# Mutations in a nanobody directed at coenzyme PQQ synthesis protein D

The target was coenzyme PQQ synthesis protein D from unclassified Planctomycetota, or possibly one domain of it: MVTSQTCLRLGDDVSFESMGNDQGSVILSLGSGYLYTCNDTTAAFLSELDGRRTVGAVVTALEARFAVERERLESDLLALAEELLAERIVAVVS

The starting nanobody, numbered sequentially along its chain, was: QVQLVESGGGLAKPGGSLRLSCVATGTIRRIIAMGWYRQAPGKDRELVAEITSDGSTNYADSVKGRFTISRDDAKNAVYLQMSDLKSEDTAVYYCNILSLPRPDSFDLRAHYWGQGTRVTVSS

Computed backbone of the complex, before any changes:
Amino acid sequence: MVTSQTCLRLGDDVSFESMGNDQGSVILSLGSGYLYTCNDTTAAFLSELDGRRTVGAVVTALEARFAVERERLESDLLALAEELLAERIVAVVS
Amino acid sequence: QVQLVESGGGLAKPGGSLRLSCVATGTIRRIIAMGWYRQAPGKDRELVAEITSDGSTNYADSVKGRFTISRDDAKNAVYLQMSDLKSEDTAVYYCNILSLPRPDSFDLRAHYWGQGTRVTVSS
Repeated sequence: MVTSQTCLRLGDDVSFESMGNDQGSVILSLGSGYLYTCNDTTAAFLSELDGRRTVGAVVTALEARFAVERERLESDLLALAEELLAERIVAVVS
Repeated sequence: QVQLVESGGGLAKPGGSLRLSCVATGTIRRIIAMGWYRQAPGKDRELVAEITSDGSTNYADSVKGRFTISRDDAKNAVYLQMSDLKSEDTAVYYCNILSLPRPDSFDLRAHYWGQGTRVTVSS
């Protein structure tokens, strides 16, 4: 279970790249060959993962970029993190 | 691993018919759309037909009334019945499945593509 105290990093075989302007981002899992597209919220979250900060610290870094109260943003990003973990797009740093 | 396997392409005469099939191996969670795209030499890949999970269909104007898309959810399969074929239908046809692998995704969409099946319509 991902919590605000969890630290995450991109999965070892994962790359992502912004498509620019309204196109969102593309995530490629090199191990599986699967391709994902995602929105700007997911791309922003992934771009802030450095393997050292907790999810809570990442929420703080993103707080100014989204017009939503912190508790709602945190809840949404924790749910997103669970999805990304389940797809092995991210991994837990132990 | 998921693989999409297309079949049913080949050579047809104008006015003829072909039925394309695409079957997924492995498990795909929460399919939201299945479809067929085609690419003719020197052209961009274009949507031919699409069927969403609620059964709604969408067709390119150039194939309306001639092509019919259908799906079999038990097999994770999608089909394209092609009738009244024309030379301009000559292309490589690609199966595509779009999924939402987890509920409440933040528009995280998984895209699966087949390797294509060639359709040639020649007089």

Every structure and binding outcome described here was computed rather than measured.

## S99V and P101L

Together, the CDR3 mutations S99V and P101L were predicted to strengthen binding greatly, and this variant replaced the starting design as the reference. Where P101 had touched only target E87, L101 also lay against Y36 and E83. Nearby, binder R102 gained contact with target L80, and the backbones of binder D104 and S105 gained hydrogen bonds to target N39 and T41, respectively. Replacing a rigid proline may have let the loop settle more closely. Position 99 made no lasting contact before or after, although valine could have helped indirectly.

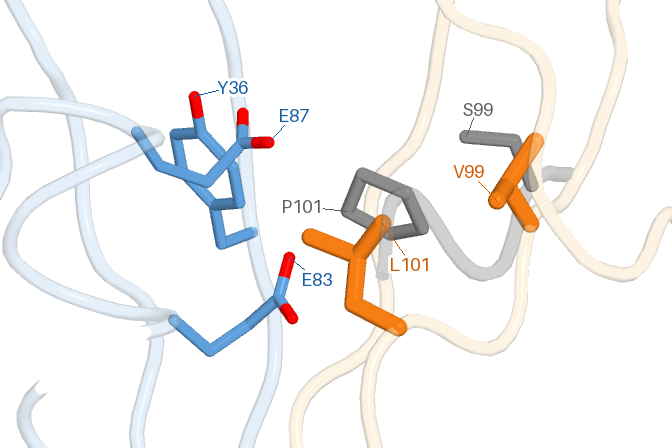
P101L and S99V with target Y36, E83 and E87, showing old side chains in gray, new ones in orange and target residues in blue. In every panel, a dashed line is a polar contact in that particular model; the discussion ignores those that don't recur across predictions.

## L101N, D104S, S105Q and R109H

Predicted binding weakened sharply with L101N, D104S, S105Q and R109H, so the reference stood. The polar N101 kept target E83 but lost Y36 and E87, and position 104 lost its backbone hydrogen bond to target N39. These losses apparently outweighed new hydrogen bonds, including one from Q105 to target D76. The backbone pairing of position 109 with target T37 survived.

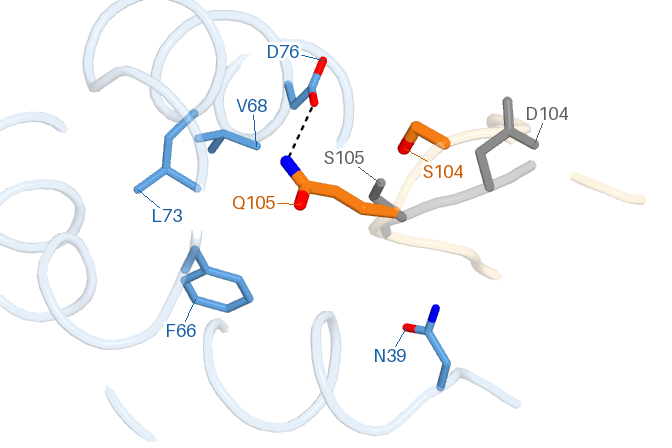
S105Q and D104S beside target N39, F66, V68, L73 and D76.

## F106W, L108Q, A110F and Y112P

The combination of F106W, L108Q, A110F and Y112P was predicted to weaken binding severely and was discarded. In the reference, binder F106 sat among target T41, F66, L73, D76, L77 and L80, and L108 against target Y36, L84 and I89. Binder A110 and Y112 rested on target Y36 and Y34, respectively. The variant could not be placed reliably, so crowding by tryptophan and a poor match between glutamine and a nonpolar patch remained conjectures.

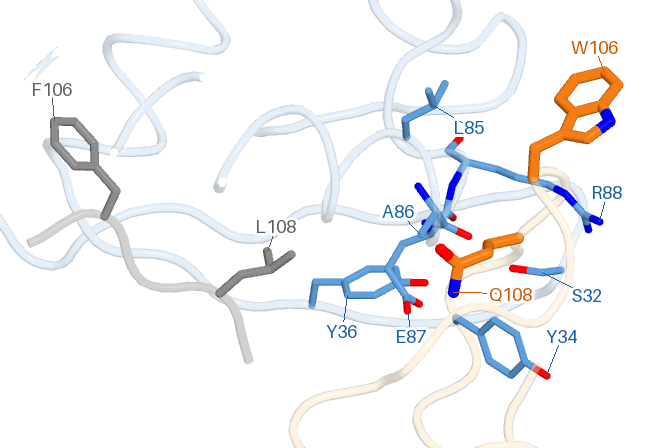
F106W and L108Q, with the variant laid onto the earlier design's pose, near target S32, Y34, Y36 and L85 to R88.

## L101F, D107W, L108H and R109M

A variant carrying L101F, D107W, L108H and R109M had far weaker predicted binding and was not kept. Binder D107 had fitted against target C38 and N39, with hydrogen bonds to N39 and T42. A bulky tryptophan may have disrupted this arrangement while histidine made position 108 more polar, but no dependable model of the complex emerged to show which mutation mattered.

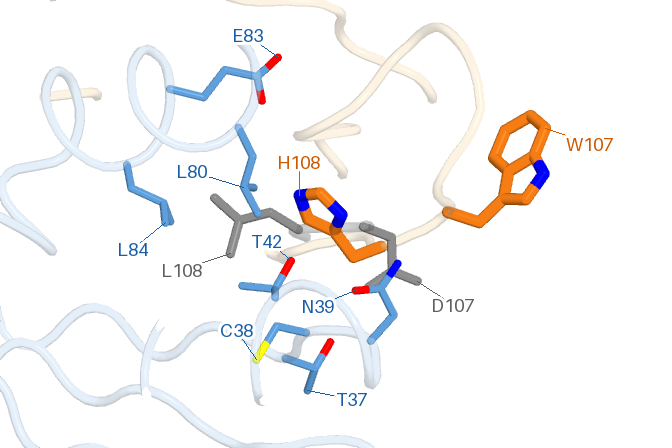
D107W and L108H with target T37, C38, N39, T42, L80, E83 and L84.

## F106N and D107Y

Pairing F106N with D107Y was predicted to weaken binding, and the reference was retained. N106 gave up the phenylalanine's largely hydrophobic pocket and only grazed target N39. Y107 took over part of that surface, lying against target T41, D76 and L80 and hydrogen bonding to D76. An aromatic ring supplied from the neighbouring position thus seemed an incomplete substitute for F106.

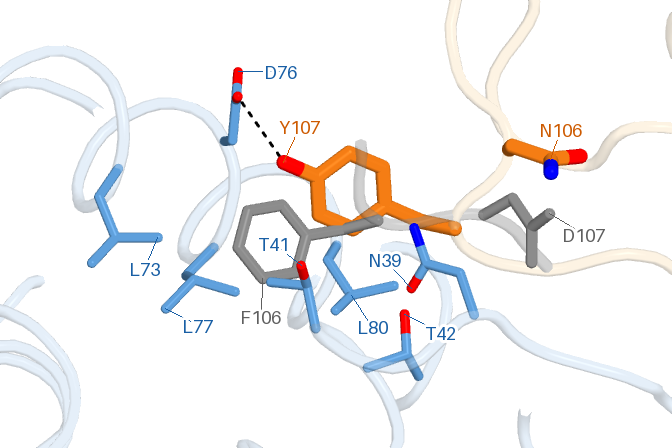
D107Y and F106N among target N39, T41, T42, L73, D76, L77 and L80.

## R102D and D104M

Modelled binding weakened with R102D and D104M, and neither was adopted. R102 had lain along target A79 and L80, whereas the shorter aspartate scarcely reached L80. It also brought a negative charge toward a target helix bearing D76 and E83, which was probably unfavorable. M104 lost the backbone hydrogen bond to target N39, however, so either mutation could have been responsible.

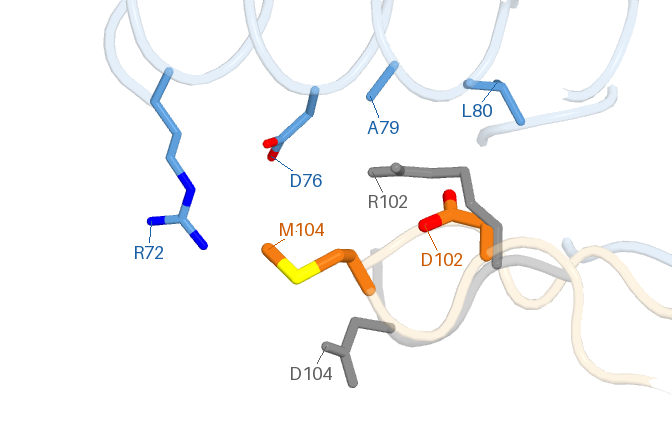
R102D and D104M near target R72, D76, A79 and L80.

## R29K and H111Y

R29K in CDR1 and H111Y in CDR3 left predicted binding essentially unchanged, and the reference stayed. Lysine preserved the positive charge at position 29 and its salt bridge to target E83. Y111 kept the backbone pairing with target L35 but lost the histidine's contact with Y36 and hydrogen bond to T37. Those side-chain interactions were perhaps minor, or offset by a new hydrogen bond from binder Y112 to target E87.

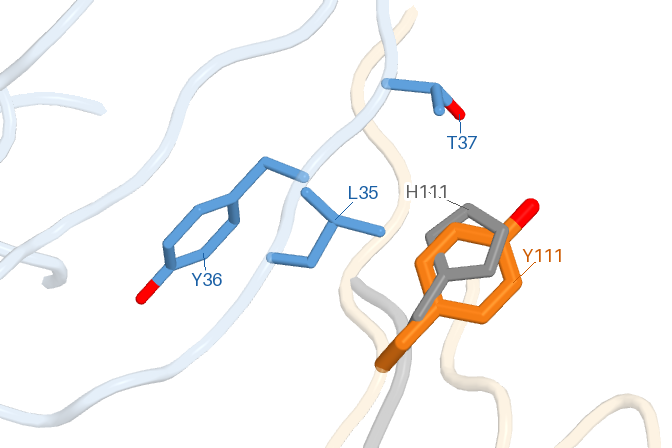
H111Y against target L35, Y36 and T37.

## R102F and H111Y

Combining R102F with H111Y made no appreciable difference to computed binding, and the pair was set aside. F102 covered target A79 and L80, as arginine had, and also reached E83, while Y111 behaved as before. Binder F106 gained backbone hydrogen bonds as D104 and S105 lost some. The result suggested that position 102 could do without a positive charge if its side chain still covered the helix.

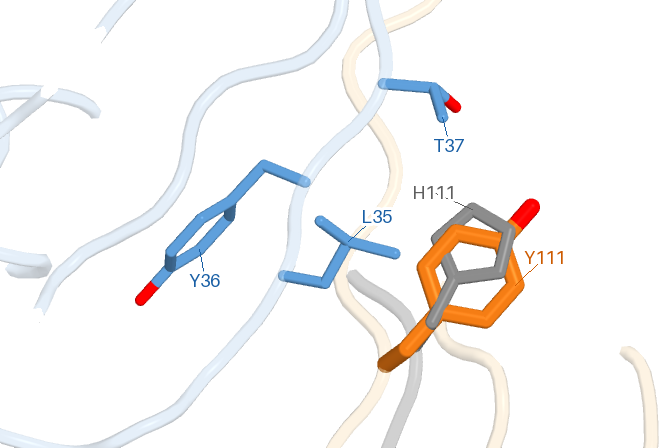
H111Y with the target strand residues L35, Y36 and T37.

## R29K, F106E, L108F and R109N

R29K, F106E, L108F and R109N were together predicted to weaken binding greatly and were dropped. E106 made no persistent contact, consistent with the cost of burying a carboxylate among the target's leucines and beside its D76. Binder K29 kept its salt bridge, F108 added contact with target E83, and N109 added a hydrogen bond to target T37. The vacated pocket was therefore the likeliest cause, though F106E was not tested alone.

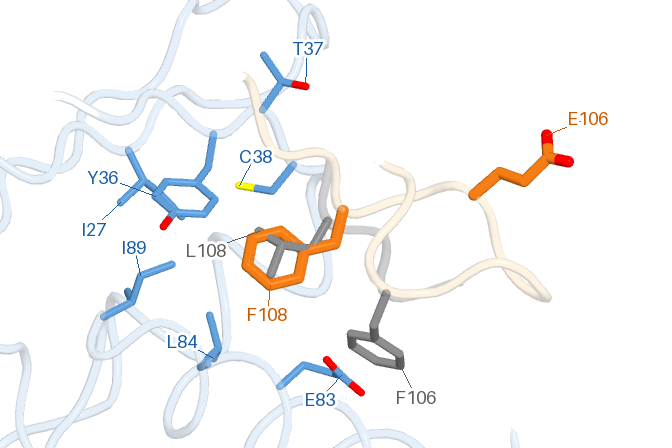
L108F and F106E with target I27, Y36, T37, C38, E83, L84 and I89.

## T57I and H111Y

With T57I and H111Y, predicted binding stayed level with the reference, which was kept. Position 57, in CDR2, did not engage the target as either threonine or isoleucine. Y111 again held its backbone hydrogen bond to target L35. The bond from the backbone of binder V2 to target Y34 disappeared without evident cost, suggesting that this framework contact mattered little.

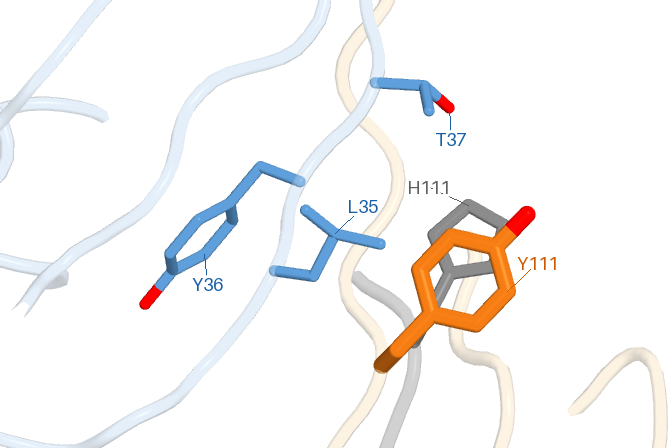
H111Y alongside target L35, Y36 and T37.

## R29Y, L101I, D104Y and D107E

Weaker binding was predicted for R29Y, L101I, D104Y and D107E, none of which was carried forward. I101 retained the leucine's partners, but Y29 lost the salt bridge to target E83, and Y104 merely brushed target N39. E107 kept the hydrogen bonds made by its own backbone yet lost the one to the backbone of target N39, perhaps because glutamate was too long. Several modest losses may have added up.

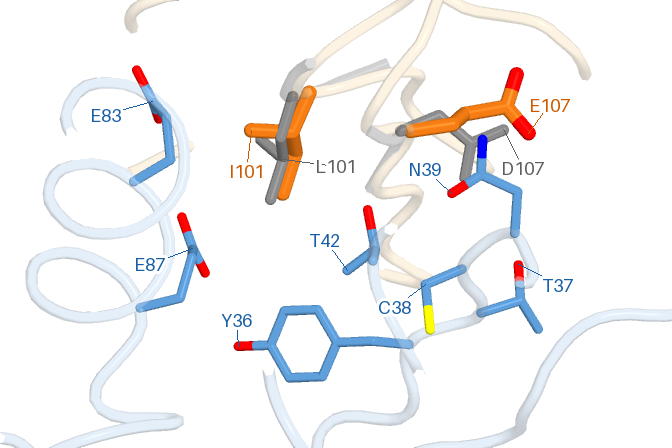
D107E and L101I with target Y36 to N39, T42, E83 and E87.

## L101G, F106Y, L108F and R109L

L101G, F106Y, L108F and R109L weakened predicted binding drastically, leaving the reference in place. Glycine removed the side chain that had touched target Y36, E83 and E87 and probably made the loop more flexible. Tyrosine added a hydroxyl to a ring that had sat in a mostly nonpolar pocket, and F108 added bulk nearby. The variant's position on the target was too uncertain for contacts to distinguish these possible causes.

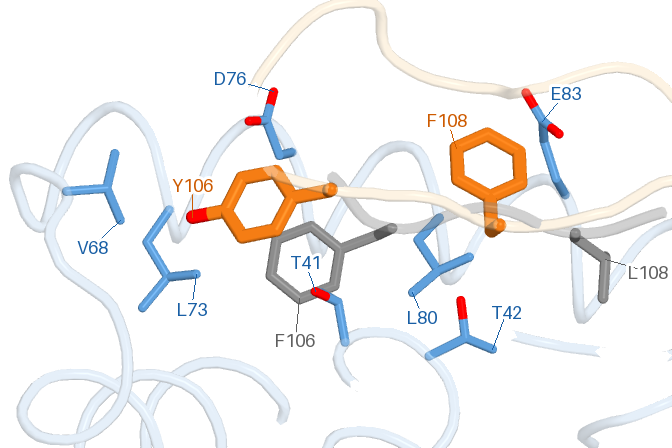
F106Y and L108F with target T41, T42, V68, L73, D76, L80 and E83.

## A110K and H111Y

A110K with H111Y was predicted to strengthen binding, and the variant became the reference. Alanine had touched only target Y36, whereas the long lysine side chain extended across Y34, Y36 and E87 and formed a salt bridge with E87. Y111 remained paired with target L35. Because the earlier variants containing H111Y had been neutral, lysine was the more plausible source of the gain, although it was not isolated.

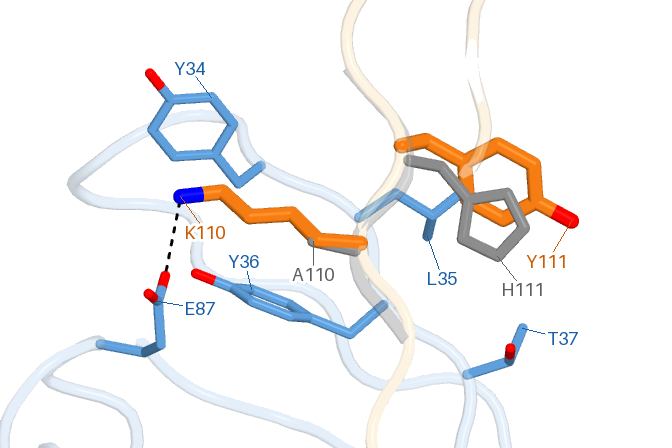
H111Y and A110K with target Y34, L35, Y36, T37 and E87.

## A33I, R102H, D104E and S105P

Computed binding strengthened with A33I, R102H, D104E and S105P, and all four entered the reference. H102 kept target L80 and exchanged A79 for E83. E104 hydrogen bonded to target N39, which the shorter aspartate had only skimmed in the preceding reference. P105 preserved the backbone bonds to target N39 and T41, added contact with D76, and may have stiffened the loop in a suitable shape. Position 33 in CDR1 remained without a stable contact, and binder R29 lost its salt bridge to target E83. The gain could not be assigned to one mutation.

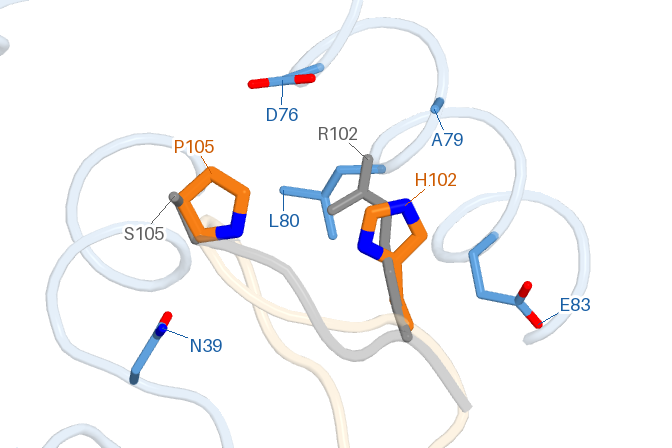
R102H and S105P beside target N39, D76, A79, L80 and E83.

## L98V and K110V

L98V and K110V were predicted to leave binding about the same and were not adopted. Neither residue at position 98 engaged the target consistently. V110 kept target Y36 but gave up Y34 and the salt bridge to E87. Meanwhile, binder R29 regained its salt bridge to target E83 and binder L108 reached target L80, which may have compensated. A positive charge at position 110 thus appeared dispensable, and lysine may have served partly through its nonpolar stem.

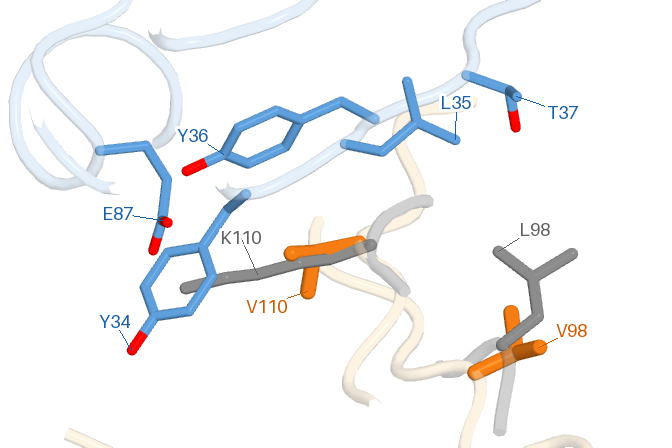
K110V and L98V with target Y34, L35, Y36, T37 and E87.

## H102D and L108F

Introducing H102D and L108F weakened modelled binding, so the reference was unchanged. D102 kept target L80 but lost E83, possibly through repulsion between the carboxylates. F108 spread onto target I27, L80, E83 and E87 while leaving I89. Binder E104 and P105 lost hydrogen bonds to target N39 and T41, respectively, suggesting that the loop had shifted. Both new residues had appeared only in variants with weaker predicted binding, and either could have contributed.

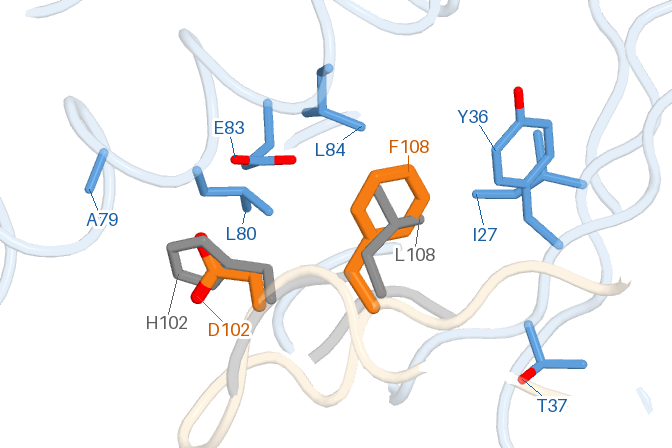
L108F and H102D among target I27, Y36, T37, A79, L80, E83 and L84.

## L101P and E104R

Much weaker binding was predicted for L101P with E104R, and the pair was rejected. L101 had rested against target Y36, E83 and E87, and E104 had hydrogen bonded to target N39. Restoring the original proline plausibly undid the closer fit of the first variant, but the charge reversal at position 104 could also have mattered. No reliable arrangement of the complex was obtained to settle this.

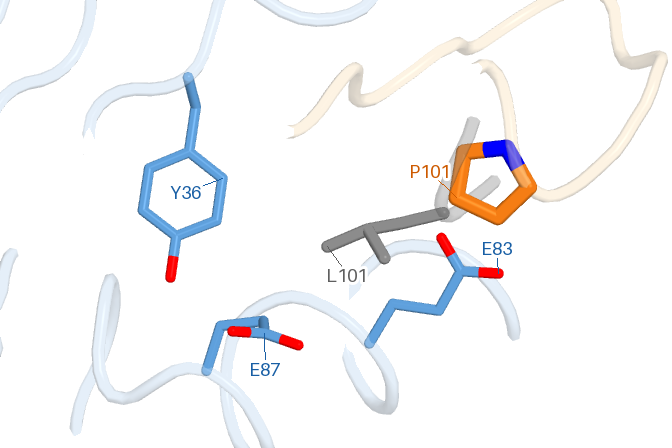
L101P with target Y36, E83 and E87.

## The resulting design and the target's preferences

The best design overall carried A33I, S99V, P101L, R102H, D104E, S105P, A110K and H111Y. It was predicted to bind far more strongly than the starting nanobody, through a confidently modelled interface.

Its sequence was: QVQLVESGGGLAKPGGSLRLSCVATGTIRRIIIMGWYRQAPGKDRELVAEITSDGSTNYADSVKGRFTISRDDAKNAVYLQMSDLKSEDTAVYYCNILVLLHPEPFDLRKYYWGQGTRVTVSS

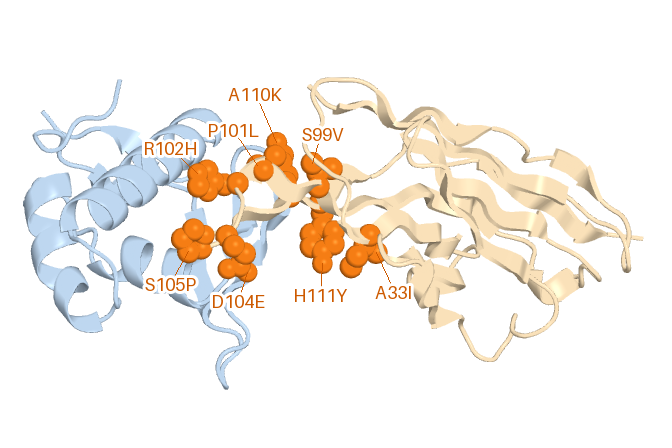
The whole final complex, with the target in pale blue, the binder in pale orange and the side chains that differ from the start as orange spheres.

The predictions favored an interface carried by CDR3, with three nonpolar anchors: F106 in the pocket lined by target L73, L77 and L80, L108 against target Y36, L84 and I89, and L101 across target Y36, E83 and E87. Between them, binder E104, P105 and the short D107 supplied hydrogen bonds around target N39, T41 and T42. Binder positions 109 and 111 paired with the target strand through their backbones, with either histidine or tyrosine accepted at 111, and Y112 rested on target Y34. Lysine or valine suited position 110, while histidine, arginine or phenylalanine could cover the target helix from position 102.

The predictions disfavored variants with proline, glycine, asparagine or phenylalanine at binder position 101, aspartate at 102, or any tested replacement of F106, D107, L108 or R109. Since mutations always came in groups, these preferences were inferred from combinations. On the whole, the models favored keeping the anchors nonpolar and no bulkier, preserving the hydrogen bonds between them, and seeking gains at the neighbouring positions.